The target is the C-type lectin domain family 2 member B-like protein from snakes (Serpentes).

Target sequence, possibly a single domain: MLENRTKEEAALWQWKILTLTEIFRDLQIGKVLNCSICKIQWMQLSKKCYFFRNREMNWYSSQAFCQEENADLMVVTSKEEMQFLKFHASMQYYLDPKRYQYDKFWIGLAYDIVERRWLWIDGTAFKPSRYGALGDHGCAYVQNESLRSQPCGDVAKSICETTVQFGWSI

Starting minibinder sequence: NKMSKEEREEFMKFLSLFIAQKLANIYALIELMKKDPDNEEFKEDAIENIEELIRVAKKMGFDEMVDYLEKLKKEVQ

Modelled complex:
């Protein structure tokens, strides 16, 4: 997908590498570590914290895990959140000669059989005009840059989110 | 063409934030591992996070970062 454009992107990234190298060096000496309000291993975006769990579970177990962490499966409420989610998912794939497949990440979106529509776990309705259409059953996940669905009993990695933060110090 | 200048800048912003936060988490896990060496979970988590960042660095072609992270992983093991 990026092969024919990698020369131009590599040149652009080379100049950005110097910036990232400086960030990297500063982090090694501990200068910038203390600005996150999220727990260790949780990623911050704006005022929310996200945990990208590598262990694969079905949708229900994934939500139960998030709730044990005082969180929920991710509910996407903004374009920025959707782009953040797609960015992370696009970076998670296996380098297996037989399997060039991006990881699946459960989000807090499931088809409600009674109401015959997709609902976020906070009860709000999914807007297909904003994120594309899904099928008519199952649970939603992100893979690479796509929002998709599969049976809720299938396994995927997951993303927990919370707005309740604790300061952390180590 | 598919990515505007603004989209490339946003991608770089997310990439920089991801790398910085992932590295911060790795170093925090290494410190926890040193303070509680009987807890193998911190070591396992550190290695897992290092491997994730190696995959991202390889995808982006950050060869020097890959070399550093591979060395860091060996030191943690």
């Amino acid at each position: 997908m990026l092969e024919n454009r990698t020369k131009e992107e590599a040149a652009l990234w080379q100049w950005k590498i110097l910036t990232l190298t400086e960030i990297f060096r500063d982090l090694q000496i501990g200068k910038v570590l203390n600005c996150s309000i999220c727990k260790i291993q949780w990623m911050q975006l704006s005022k929310k914290c996200y945990f990208f769990r590598n262990r694969e579970m079905n949708w229900y177990s994934s939500q139960a895990f998030c709730q044990e962490e005082n969180a929920d499966l991710m509910v996407v409420t903004s374009k920025e959140e959707m782009q953040f989610l797609k960015f992370h998912a696009s970076m998670q794939y296996y380098l297996d000669p037989k399997r060039y497949q991006y990881d699946k990440f459960w989000i807090g979106l499931a088809y409600d059989i009674v109401e015959r529509r997709w609902l976020w776990i906070d009860g709000t309705a999914f807007k297909p005009s904003r994120y594309g259409a899904l099928g008519d059953h199952g649970c939603a996940y992100v893979q690479n840059e796509s929002l998709r669905s599969q049976p809720c009993g299938d396994v995927a990695k997951s993303i927990c989110e919370t707005t309740v933060q604790f300061g952390w110090s180590i | 063409n598919k990515m505007s200048k603004e989209e490339r800048e946003e991608f770089m912003k997310f990439l920089s934030l991801f790398i910085a936060q992932k590295l911060a988490n790795i170093y925090a896990l290494i410190e926890l591992m040193k303070k509680d060496p009987d807890n193998e979970e911190f070591k396992e988590d550190a290695i897992e996070n290092i491997e994730e960042l190696i995959r991202v660095a390889k995808k982006m072609g950050f060869d020097e970062m890959v070399d550093y992270l591979e060395k860091l992983k060996k030191e943690v093991q």

All structures here are computed models, and all binding outcomes are predictions drawn from them rather than measurements.

## Mutant 1

All told, the F18->E/Y27->Q mutant is predicted to bind far more weakly than the starting design, which is retained. Binder F18, in helix 1, originally rests against target M43, F87 and H88, while binder Y27 has no stable partner. The mutant cannot be placed reliably, plausibly because glutamate brings a charge into a largely nonpolar patch.

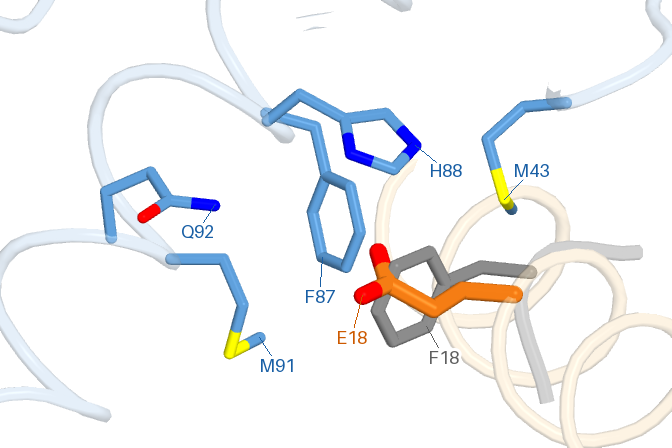
F18->E near target M43, F87 and H88, with the old side chain gray, the new one orange and target residues blue. In every panel, a dashed line is a polar contact in that particular model; a bond that most other predictions lack is treated as absent in the text.

## Mutant 2

The F18->M/A28->R mutant shows better predicted binding and becomes the best design so far. Binder M18 keeps the phenylalanine's partners and adds target M91, suggesting that a flexible hydrophobic chain fits this patch well. Farther along helix 1, R28 touches target I40, as alanine did.

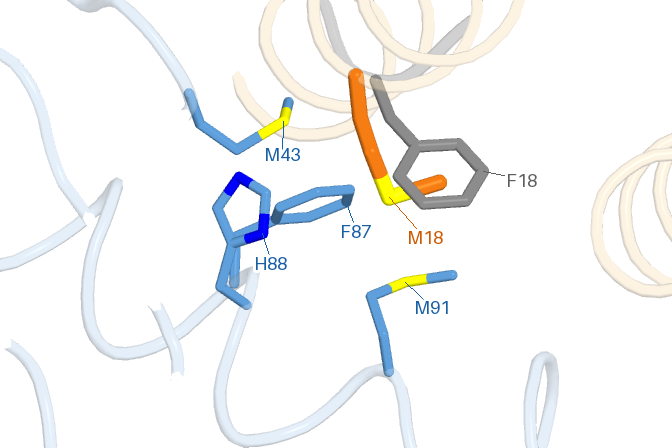
F18->M near target M43, F87, H88 and M91, with the old binder overlaid on the new pose.

## Mutant 3

A20->V/M60->N yields a binder expected to grip more firmly than the best design so far, and both replacements are kept. Binder position 20 narrows its contacts from target L20, T21 and F24 to F24 alone. In helix 2, N60 hydrogen-bonds to target Y94, where methionine had no lasting contact. The binder shifts: its F11 meets target Y94, and its K59 and R28 bond to the backbones of target Y94 and C38, respectively. These gains may outweigh a lost salt bridge between binder K13 and target E80.

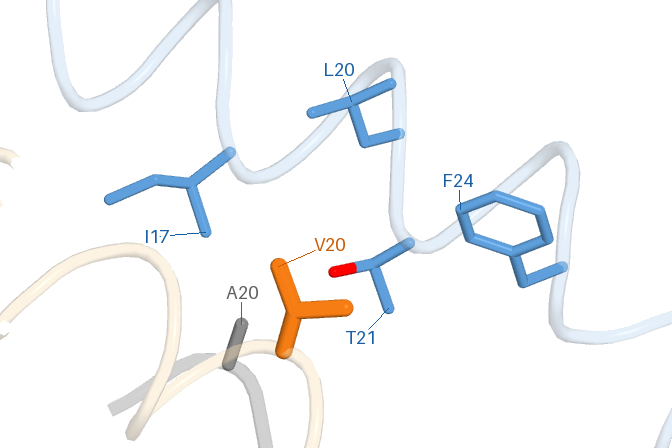
A20->V near target I17, L20, T21 and F24.

## Mutant 4

Mutant F14->L/K59->H is predicted to be strongly affinity-lowering and is discarded. Binder L14 keeps target F87 but loses Q83 and F84. Binder H59 still touches target Y94, without lysine's backbone hydrogen bond or its contact with target L95. Hydrogen bonds to target Q83 and Q41 also disappear, so the damage may be spread across several sites.

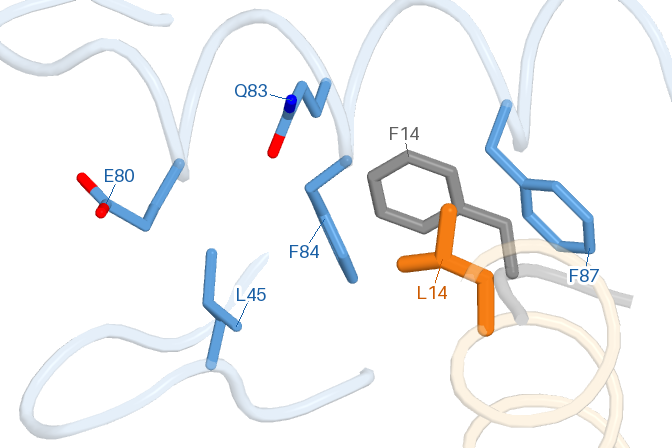
F14->L near target Q83, F84 and F87.

## Mutant 5

The computed outcome of L15->I/N60->W for target engagement is a loss, and neither replacement is kept. Binder I15 preserves the contact with target F87. Bulky W60 trades asparagine's hydrogen bond to target Y94 for packing against target L20. The binder moves and its F11 also leaves Y94, suggesting that this tyrosine is a useful anchor.

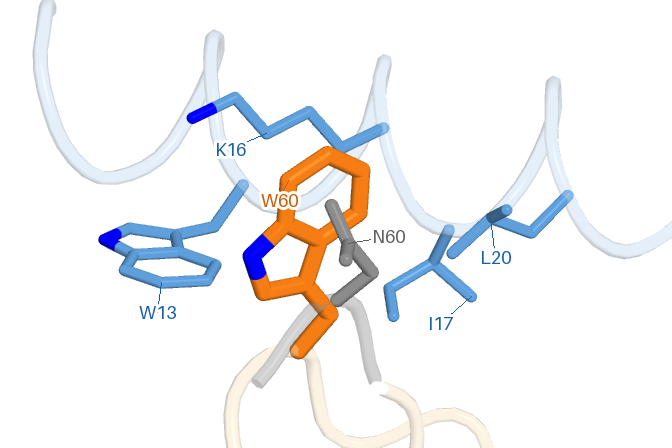
N60->W near target W13, I17 and L20, with the old binder overlaid on the new pose.

## Mutant 6

For F62->Y/E64->D, modeled binding falls relative to the best design so far, which stands. Binder loop residue F62 lies against target A10, W13, Q14 and I17, whereas tyrosine reaches only W13. In helix 3, D64 loses the packing and backbone hydrogen bond that E64 makes with target Q14. The added hydroxyl, the shorter acid or both may loosen this edge.

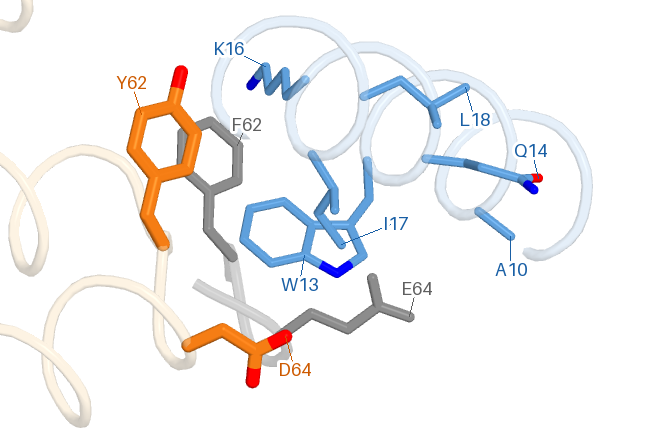
F62->Y/E64->D near target A10, W13, Q14 and I17.

## Mutant 7

Overall, the E10->Q/A24->R mutant is predicted to bind about as well as the best design so far, and is not adopted. Binder Q10 preserves the hydrogen bond to target Q83, which apparently needs no charge. Binder R24 leaves alanine's partner, target Q28, to touch target S36 and bond to the V32 backbone. As the pose shifts, helix 1 loses contacts with target W13 and I17, perhaps cancelling the gains.

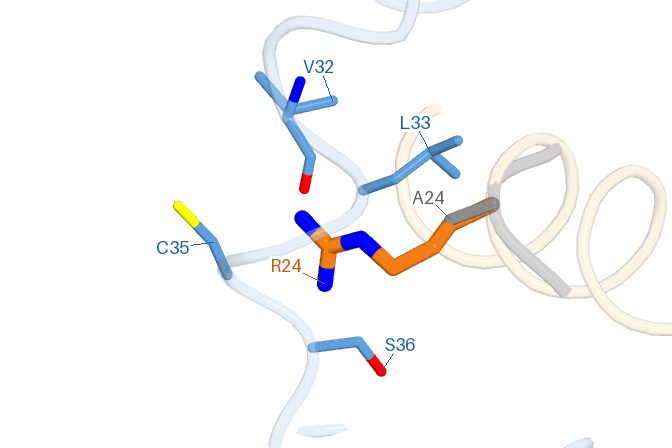
A24->R near target V32 and S36, with the old binder overlaid on the new pose.

## Mutant 8

The E31->D/V56->E/E64->R mutant shows much poorer predicted binding and is dropped. Beforehand, binder E31, V56 and E64 contact target I29, L95 and Q14, respectively. Afterward, no dependable arrangement emerges. A charge beside nonpolar L95 is a plausible cause, although the replacements cannot be separated.

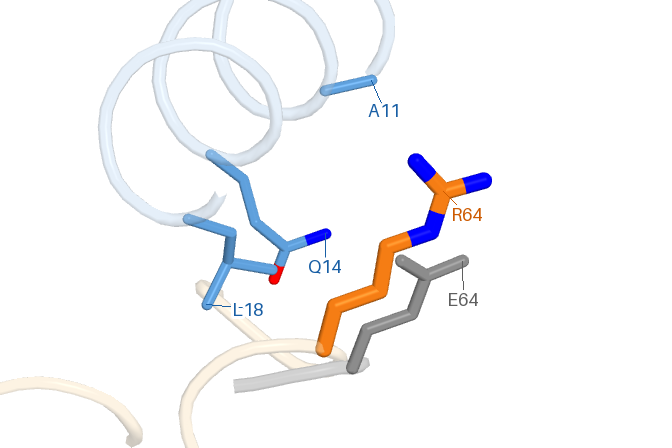
E64->R near target A11, Q14 and L18, with the mutant overlaid on the earlier pose.

## Mutant 9

A24->T/N49->E/F62->W yields a binder expected to hold the target less firmly, so the best design so far remains. Binder T24 and W62 keep their predecessors' partners. In helix 2, however, E49 only grazes target Q41, to which asparagine was hydrogen-bonded. That missing bond may account for the decline.

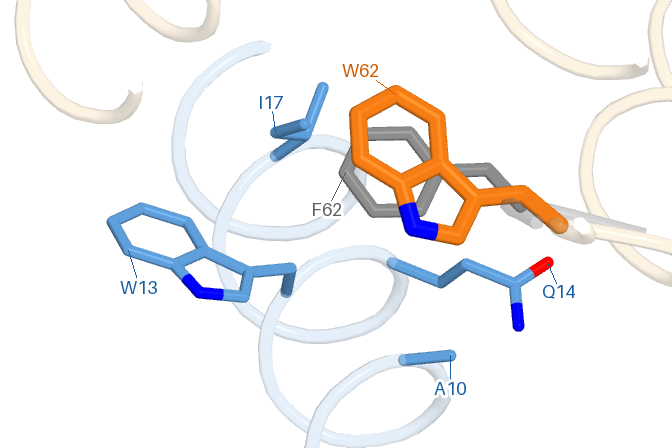
F62->W near target A10, W13, Q14 and I17.

## Mutant 10

Mutant V20->I/V56->L is computed to be affinity-lowering and is set aside. Binder position 20 moves from target F24 to I23, and position 56 from target L95 to M91. The larger side chains may push the helices out of register: the pose changes, breaking the salt bridge from binder R8 to target E9 and the hydrogen bond from binder E10 to target Q83.

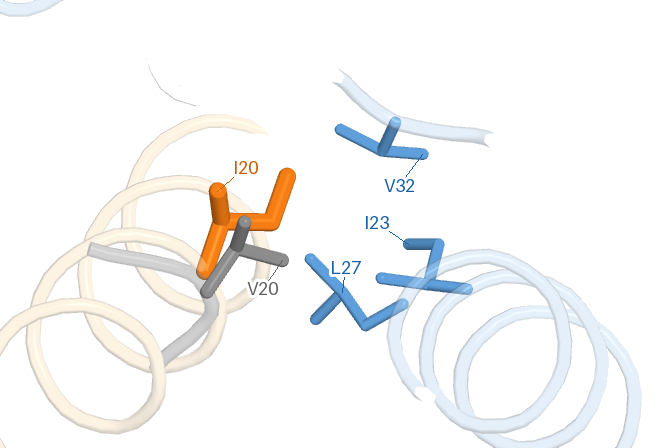
V20->I near target I23, L27 and V32, with the old binder overlaid on the new pose.

## Mutant 11

The predicted outcome of M18->I/K22->Y/N25->H is a large loss of engagement, and none of these is carried forward. Previously, binder M18 fills the patch around target M43 and F87, K22 brushes M43, and N25 bonds to the target Q41 backbone. The mutant finds no convincing placement. Branching at position 18 or bulky rings on the following helical turns could spoil the fit.

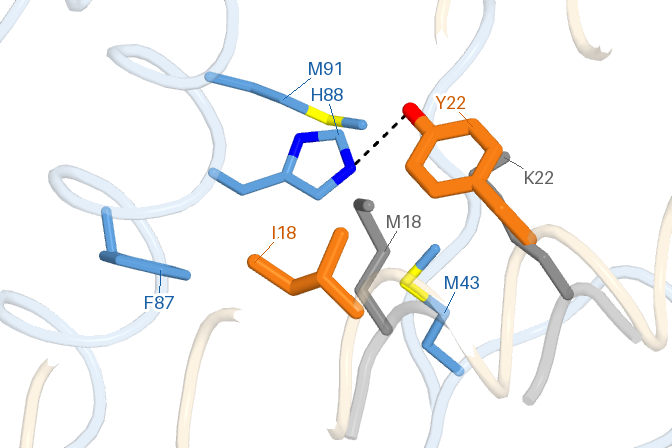
M18->I/K22->Y near target M43, F87, H88 and M91.

## Mutant 12

For V20->I/F62->W, modeled binding is roughly at parity with the best design so far, which is retained. Binder I20 touches target L20 instead of F24, and W62 loses steady contact with the target. A salt bridge to target E80 returns while another to E9 breaks. The contacts do not readily explain why disengaging the loop costs so little.

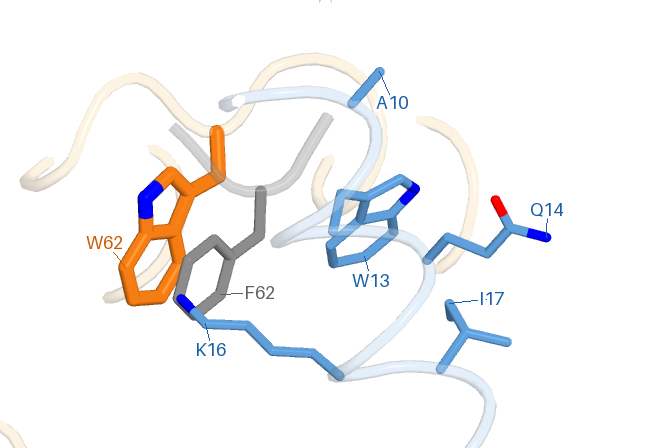
F62->W near target A10, W13, Q14 and I17.

## Mutant 13

All told, the F14->L/L29->Y/E52->F mutant is predicted to bind more strongly and becomes the best design so far. Binder Y29 keeps leucine's contact with target I40 and adds packing and a hydrogen bond to Q41. In helix 2, F52 lies against target M91 and L95, a natural match for a nonpolar ring, whereas glutamate merely skimmed Q92. Binder L14 holds target F84 and F87 but releases Q83, which also loses its bond to binder E10. Leucine is thus tolerated here, suggesting that mutant 4 suffers from H59 or from that particular pairing.

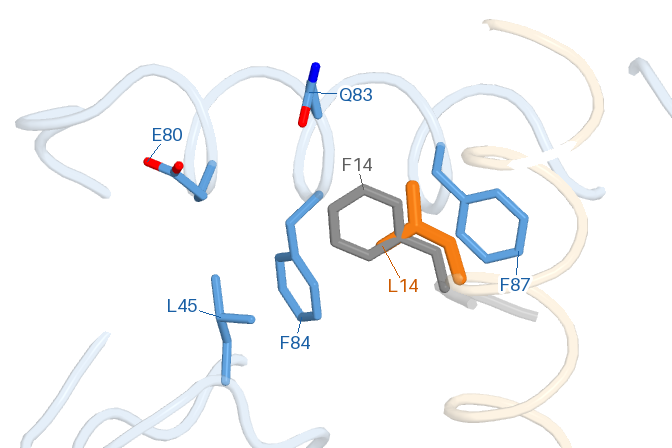
F14->L near target Q83, F84 and F87.

## Mutant 14

The F11->Y/K59->H mutant shows poorer predicted binding and is not kept. Binder Y11 retains target F87 but loses Y94. Binder H59 moves to target L95, giving up lysine's packing and hydrogen bond with Y94. Both replacements withdraw from the same tyrosine, which may explain the result.

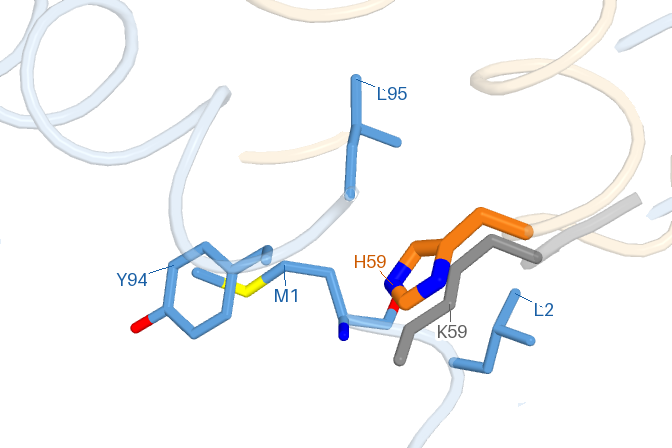
K59->H near target Y94 and L95.

## Mutant 15

L23->Q/Y27->Q/R28->H yields a binder expected to grip far less firmly than the best design so far, and it is discarded. Before replacement, binder L23 and Y27 rest on target T21 and R25, while binder R28 touches target Q28 and I40 and bonds to the C38 backbone. The mutant's position is uncertain. Glutamines offer less nonpolar surface and histidine lacks arginine's reach, so any of these may contribute.

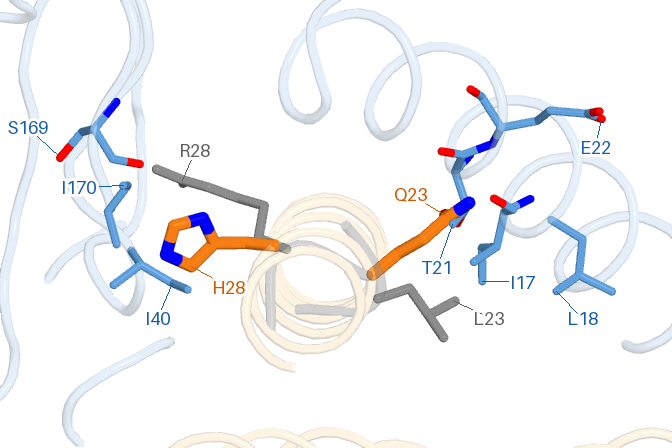
L23->Q/R28->H near target T21 and I40, with the mutant overlaid on the earlier pose.

## Final design

Mutant 13 is the best overall, with far better predicted binding than the start. It carries F14->L/F18->M/A20->V/A28->R/L29->Y/E52->F/M60->N.

Final sequence: NKMSKEEREEFMKLLSLMIVQKLANIYRYIELMKKDPDNEEFKEDAIENIEFLIRVAKKNGFDEMVDYLEKLKKEVQ

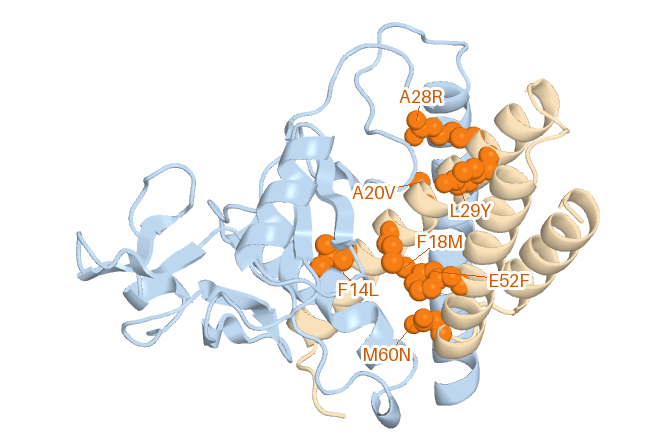
The final complex, with the target pale blue, the binder pale orange and side chains that differ from the start as orange spheres.

Because replacements always come in groups, preferences at single positions are inferences. The predictions favor hydrophobic binder residues F11, L14, L15 and M18 around target F87, with F52 and V56 covering the neighboring M91 and L95 surface. Compact V20 suits target F24, and binder F62 covers target W13 and I17, although that contact appears dispensable in one mutant.

Around this packing, the predictions favor hydrogen-bonding side chains: binder Q21 to the target Q44 backbone, long R28 to the C38 backbone, Y29 and N49 for target Q41, and K59 and N60 for target Y94. They disfavor combinations that put acids at binder positions 18, 49 or 56, enlarge V56 or N60, add hydroxyls to F11 or F62, replace R28 or K59 with histidine, or crowd positions 22 and 25 with rings.